# Substitutions at a nanobody–target interface

The target was Regulator of ribonuclease activity B domain-containing protein.

Target sequence: MSKVIAALLDTSYQDTQLLISNDEKGDNFSEFRAVDFTLYAKTREKGELAAGFINDNNYGKATYEDVENNHRIKVVINMPTTQNILCSVSGLMTCLAALYDLQYDGWGCVLQTNE

Starting nanobody, numbered sequentially rather than by an antibody scheme: EVQVVESGGGLVQPGGSLRLSCAASGFSFSGYGVWVGWYRQAPGNQHERVAIIFSRGLTNYPDSVKGRFTISRDNAKNTGYLQMNSLKSEDTAVYYCATLVSLGGGLEEVYWGQGTQVTVSS

Computed backbone of the complex, before any changes:
Amino acid sequence: MSKVIAALLDTSYQDTQLLISNDEKGDNFSEFRAVDFTLYAKTREKGELAAGFINDNNYGKATYEDVENNHRIKVVINMPTTQNILCSVSGLMTCLAALYDLQYDGWGCVLQTNE
Amino acid sequence: EVQVVESGGGLVQPGGSLRLSCAASGFSFSGYGVWVGWYRQAPGNQHERVAIIFSRGLTNYPDSVKGRFTISRDNAKNTGYLQMNSLKSEDTAVYYCATLVSLGGGLEEVYWGQGTQVTVSS
Repeated sequence: MSKVIAALLDTSYQDTQLLISNDEKGDNFSEFRAVDFTLYAKTREKGELAAGFINDNNYGKATYEDVENNHRIKVVINMPTTQNILCSVSGLMTCLAALYDLQYDGWGCVLQTNE
Repeated sequence: EVQVVESGGGLVQPGGSLRLSCAASGFSFSGYGVWVGWYRQAPGNQHERVAIIFSRGLTNYPDSVKGRFTISRDNAKNTGYLQMNSLKSEDTAVYYCATLVSLGGGLEEVYWGQGTQVTVSS
């Protein structure tokens, strides 16, 4: 199995498990909210390059930061978390990680419950 | 309040093993963006990272400990672990647990424990 296909399958599984958990907590998937996607690079140069690519192509608002020698890229997107939209964006992050030799570490958001 | 407390340090002979624990309170390891790392500092040296585990389970180790140290986490118990095998005298140091916690709204903070002494001596 290709390394990228395996990563996409794993991402899809992890996304679905998190969505199930959020649903059990009453999240309204259709509400727009800030969703944070987290990736790590092996070097500052690679991290800044990848963040620049994401920003230049309007995939989201990407910020690079060195956090205790971890080269973190945080991508923030104001979006709903319906399954097809969330999994498509998370799949994009998985593919970008493969292209830039990054580690994709998932996503999170503040839940949008009643009201 | 967020607290991180290490335990499991002690005196051990070369070739021995220790398991360090990193107990967290005031936040959940099950949150997104949480990583747990182990750092050590010997007298007269700068600290070095000896293990890290990210929220989706990927791990990383420097060559000096690779194959001998294993980091893990138990999100249900809110605890991280460092299994140290085949210990050498050069592993003698104070070991610190650090964790990155997402505070929401794009904010995050690193929390450090107080350290636990590991001494490897014959």

Every structure and effect on binding described here was computed, not measured.

## CDR2 and target D10, Y40 and Q103–D105

In a word, the prediction for F54H was worse, and by a wide margin. Binder F54 in CDR2 had rested against target Y40 and Q103, whereas the variant could not be placed reliably on the target. The smaller, more polar histidine may have been a poor substitute for that phenyl ring.

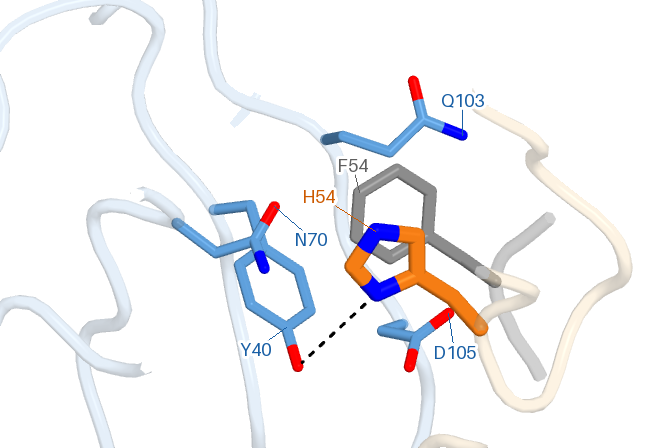
F54H near target Y40, Q103 and D105, with the old side chain gray, the new one orange and target residues blue. In every panel, a dashed line is a polar contact in that particular model; the description keeps to bonds found in a majority of the models.

R56G was expected to weaken binding severely. Binder R56 in CDR2 had formed a salt bridge with target D10, and both lay against and hydrogen-bonded to target Y104 and D105. No dependable complex emerged with glycine, plausibly because it removed the charge and the long side chain together.

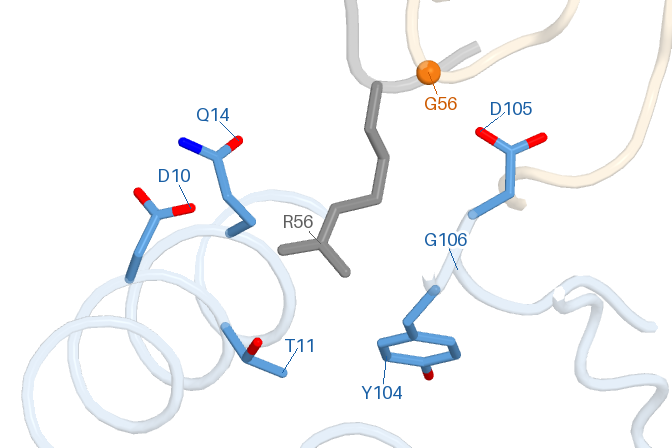
R56G beside target D10, Y104 and D105.

Predicted binding by the R56I/V110R variant trailed far behind that of the running best, still the starting design. Isoleucine could not supply the salt bridge to target D10, while arginine replaced a CDR3 valine that had touched target E68. The binding mode was uncertain, and the two effects could not be separated.

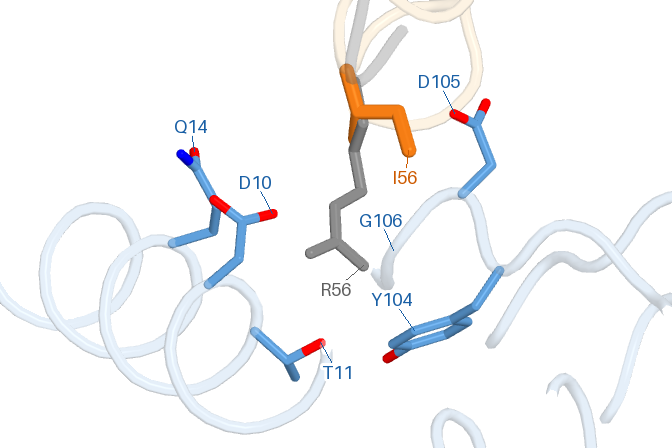
R56I overlaid on the earlier pose, near target D10, Y104 and D105.

## The three loops and target D36, V67–K74 and W107

The predicted consequence of Y32A with W35Q, both in CDR1, was weakened binding. Binder Y32 had covered target D36, W107 and G108, a surface that alanine only grazed. Binder Q35 traded tryptophan's contact with target E68 for a hydrogen bond to target Y40. Lost aromatic packing may have outweighed that new bond.

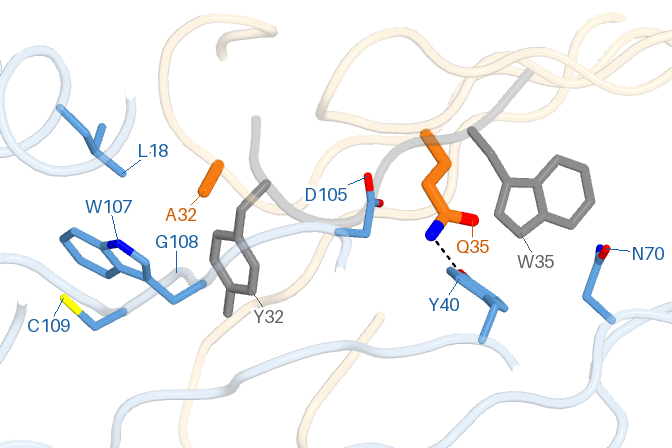
Y32A and W35Q with target Y40, W107 and G108.

The I52K variant showed reduced binding in the prediction. Binder I52 in CDR2 had only brushed target N70, and the lysine variant gave no trustworthy placement, so the contacts did not explain the loss.

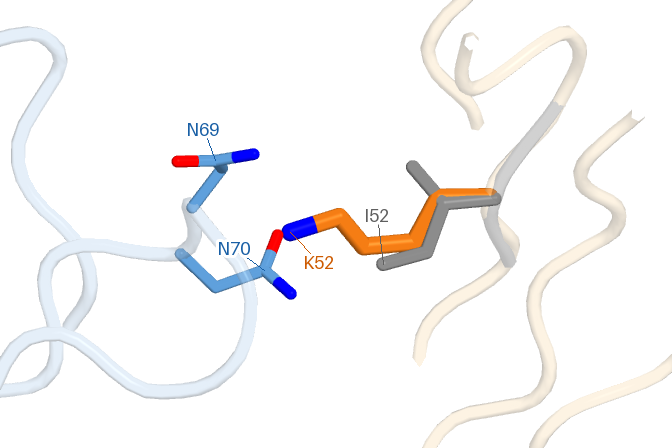
I52K overlaid on the earlier pose, beside target N69 and N70.

In short, F54S with E108W was predicted to bind far worse. Serine removed the ring that had met target Y40 and Q103, and tryptophan removed the CDR3 carboxylate that had paired with target R72 and K74. Either loss could have accounted for the lack of a well-defined complex.

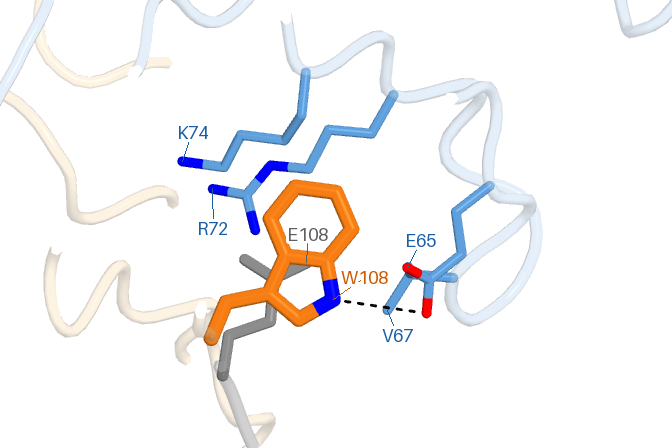
E108W among target E65, V67, R72 and K74.

The one-word prediction for V110L was better. Leucine, like valine, lay against target E68, and its extra carbon may have fitted the nonpolar stretch of that side chain more closely. Binder framework residue H47 also gained a hydrogen bond to target E68, although packing was lost between binder W35 and target E68, and between binder R56 and target Y104. V110L was carried forward.

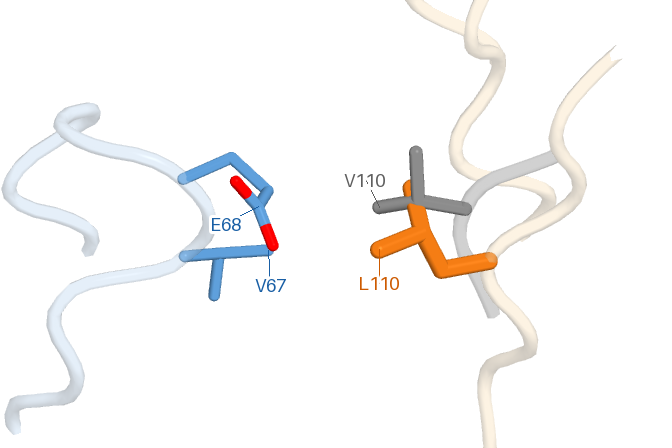
V110L next to target V67 and E68.

S55Y with G106E was expected to weaken binding, though with some doubt. In CDR2, tyrosine kept the binder's backbone hydrogen bond to target D105 but lost those made by the serine hydroxyl. In CDR3, glutamate formed a salt bridge with target K61 in place of glycine's backbone bond to target D36. Binder F29 gained packing, but binder Y39, H47 and R49 lost hydrogen bonds to target E68 and N70, suggesting a shifted interface.

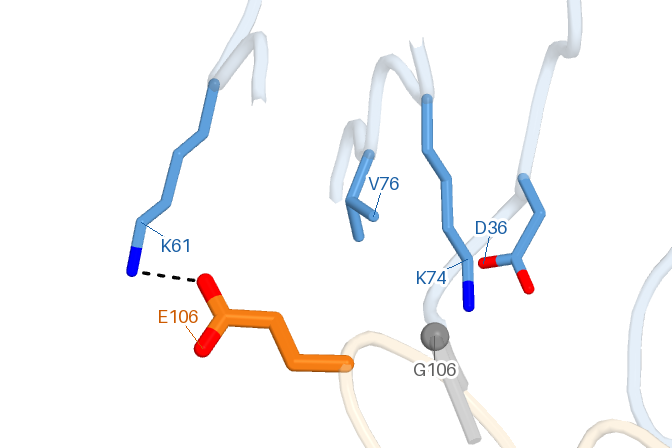
G106E with target D36, K61, K74 and V76.

Modelled binding by the Y32R/E108P variant fell far short of the running best. Binder Y32 had hydrogen-bonded to target D36 and lain over target W107 and G108, while binder E108 had paired with target R72 and K74. With the ring and the acid both gone, and proline possibly distorting CDR3, no reliable arrangement was found.

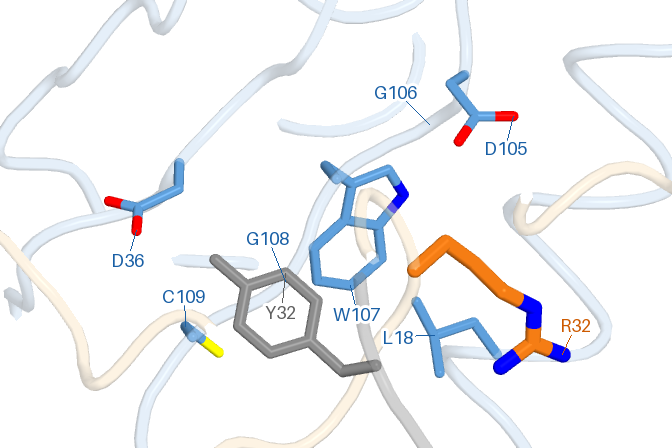
Y32R near target D36, W107 and G108.

The computed consequence of L110Y was greatly weakened binding. Leucine had sat against target E68, but the tyrosine variant could not be positioned with confidence. Since leucine had improved on valine, the site appeared to accept a modest aliphatic extension more readily than a bulky ring.

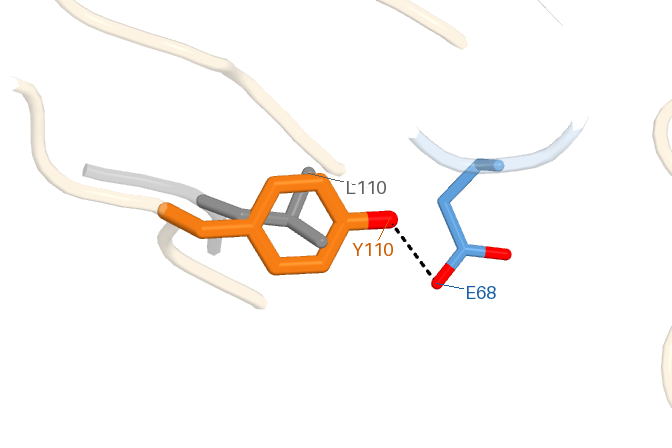
L110Y beside target E68.

The W35N/R56F variant showed sharply reduced predicted binding. Binder W35 had made only glancing contact in the running best, whereas binder R56 had paired with target D10 and leaned on target Q14 and D105. Losing arginine seemed the likelier cause, but the variant's structure was uncertain and neither substitution was tested alone.

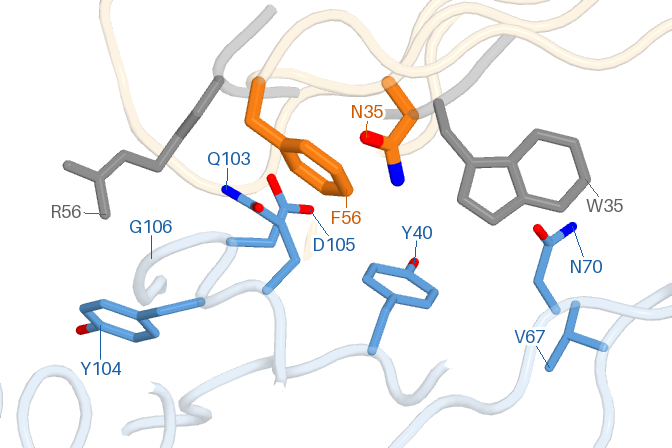
R56F and W35N with target Y40, V67, N70 and D105.

Summed up briefly, the prediction for W35Y with L107H was far worse. Binder position 35 still skimmed target Y40 and V67, and position 107 in CDR3 still skimmed target K74, now also reaching target D36. Such small contact changes did not account for so large a decline.

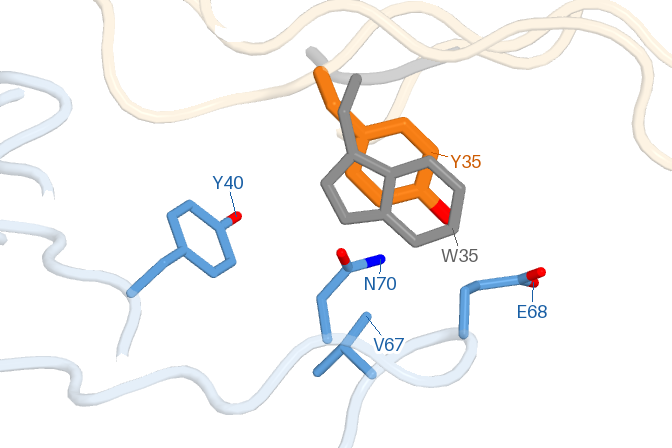
W35Y near target Y40, V67, E68 and N70.

## The loops around target Q103–C109

G31R with L58S was expected to improve binding. Binder position 31 in CDR1 made no persistent target contact before or after, and serine at position 58 in CDR2 largely gave up leucine's contact with target Q103. The contacts left the gain unexplained, although polar side chains generally suit exposed positions. Both substitutions joined V110L in the running best.

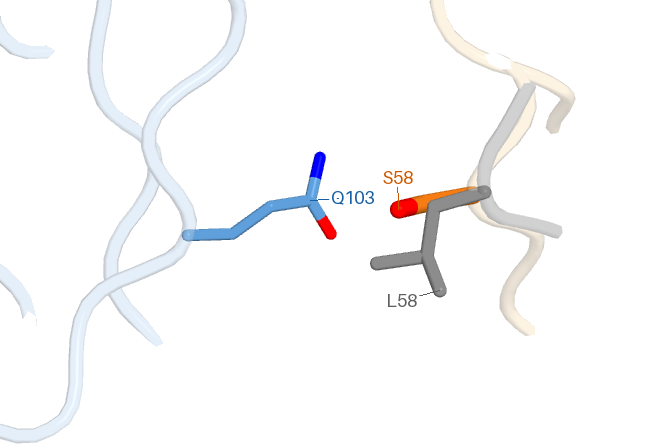
L58S beside target Q103.

Predicted binding by the Y32R/R56N variant lagged far behind the running best. Binder Y32 had spanned target D36 and W107–C109, and binder R56 had reached target D10 with a charge that asparagine lacks. No credible complex was obtained, consistent with disruption at either or both sites.

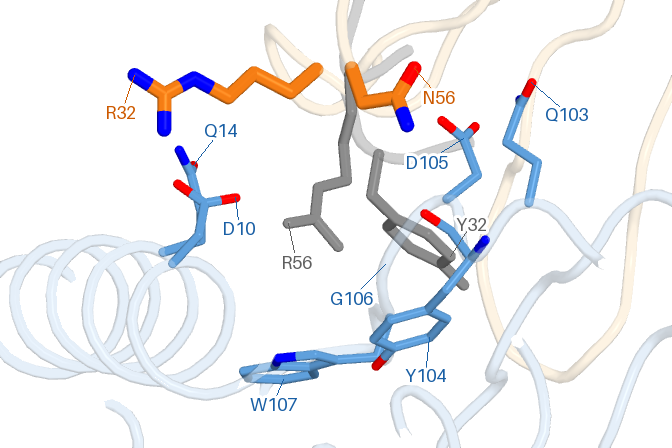
R56N and Y32R overlaid on the earlier pose, with target D10, Q14, D105 and W107.

## CDR3 and its neighbouring loops

The predicted consequence of L100I with E108D, both in CDR3, was strengthened binding. Binder D108 kept the salt bridges to target R72 and K74 without glutamate's close approach to the negatively charged target E65. Binder I100 touched target V67 more lightly than leucine had. Reduced repulsion was a plausible explanation, although neither substitution was isolated. Both were carried forward.

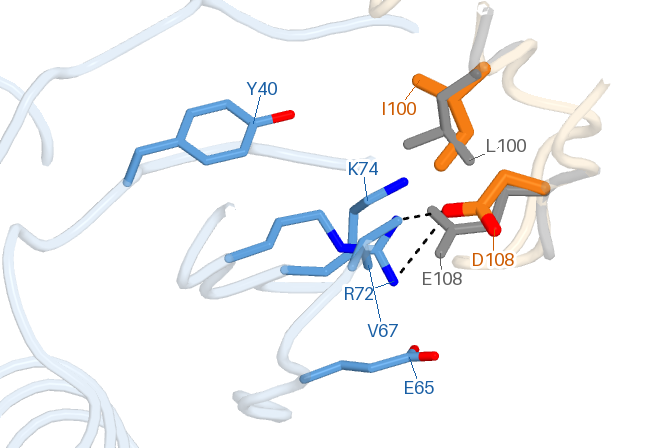
E108D and L100I with target E65, V67, R72 and K74.

The Y32Q/G105R variant showed greatly reduced binding in the model. Binder Q32 contacted target L18, G106 and W107 and hydrogen-bonded to the W107 backbone, but lost tyrosine's contacts with target D36, G108 and C109. Binder R105 in CDR3, like glycine, only grazed target A34, D36 and V76. The new contacts apparently could not replace those of the tyrosine, though arginine may also have contributed to the decline.

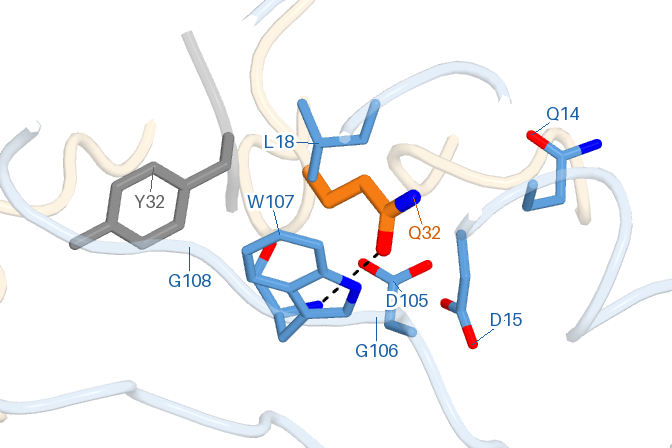
Y32Q near target L18, G106, W107 and G108.

In short, L110Y, retried on the updated running best, was predicted to bind worse. Tyrosine settled against target V67 instead of E68, and binder W35 lost a hydrogen bond to target Y40. This again suggested that the ring fitted poorly where leucine had sat.

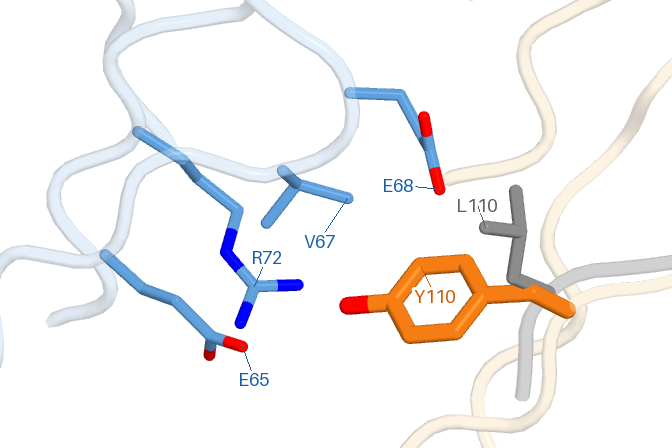
L110Y among target E65, V67, E68 and R72.

The prediction for R56K with D108G, put simply, was far worse. Lysine retained the positive charge that had paired with target D10 but lacked arginine's broad guanidinium group, and glycine removed the acid facing target R72 and K74. The variant had no dependable placement, and the paired change left open whether lysine alone would serve.

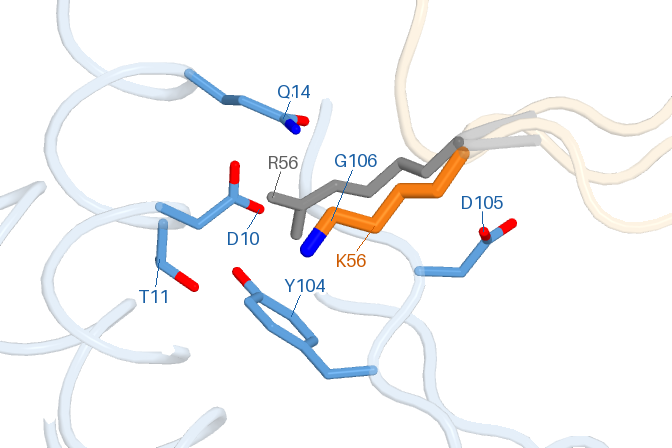
R56K beside target D10, Q14 and D105.

## What the target wants from a binder

The best design overall carried G31R, L58S, L100I, E108D and V110L. It was predicted to bind far better than the starting nanobody, through a confidently modelled interface.

Final sequence: EVQVVESGGGLVQPGGSLRLSCAASGFSFSRYGVWVGWYRQAPGNQHERVAIIFSRGSTNYPDSVKGRFTISRDNAKNTGYLQMNSLKSEDTAVYYCATIVSLGGGLDELYWGQGTQVTVSS

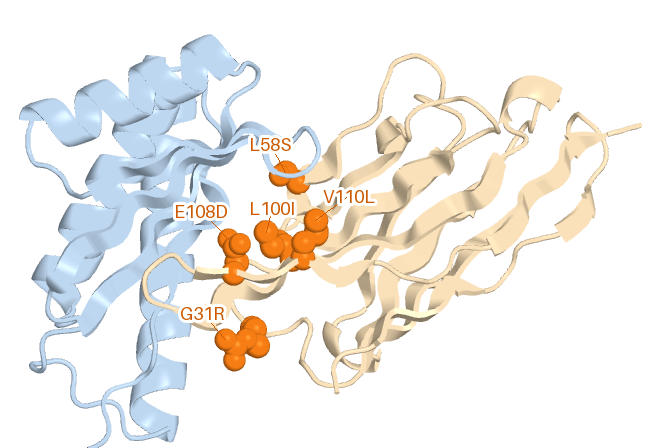
The final complex, with the target pale blue, the binder pale orange and side chains that differ from the start as orange spheres.

The predictions favored keeping the main CDR1 and CDR2 contacts: tyrosine at binder position 32 against target D36 and W107–C109, phenylalanine at 54 against target Y40 and Q103, and arginine at 56 for target D10 and D105. Serine at 55, hydrogen-bonded to target D105, was probably preferred too. Of these, only positions 54 and 56 were tested singly.

In CDR3, they favored an acid at binder position 108 for target R72 and K74, possibly a short one to stay clear of target E65, and leucine at 110 against target E68. Binder W35 hydrogen-bonded to target Y40, while the binder's framework residues Y39, H47, R49 and W112, none of them varied, engaged target E68 and N70.

The predictions disfavored lysine at binder position 52, tyrosine at 110, and every variant that replaced binder Y32, W35, F54 or R56 or removed the acid at 108. New hydrogen bonds or salt bridges did not by themselves signal a better design when established contacts were lost alongside them.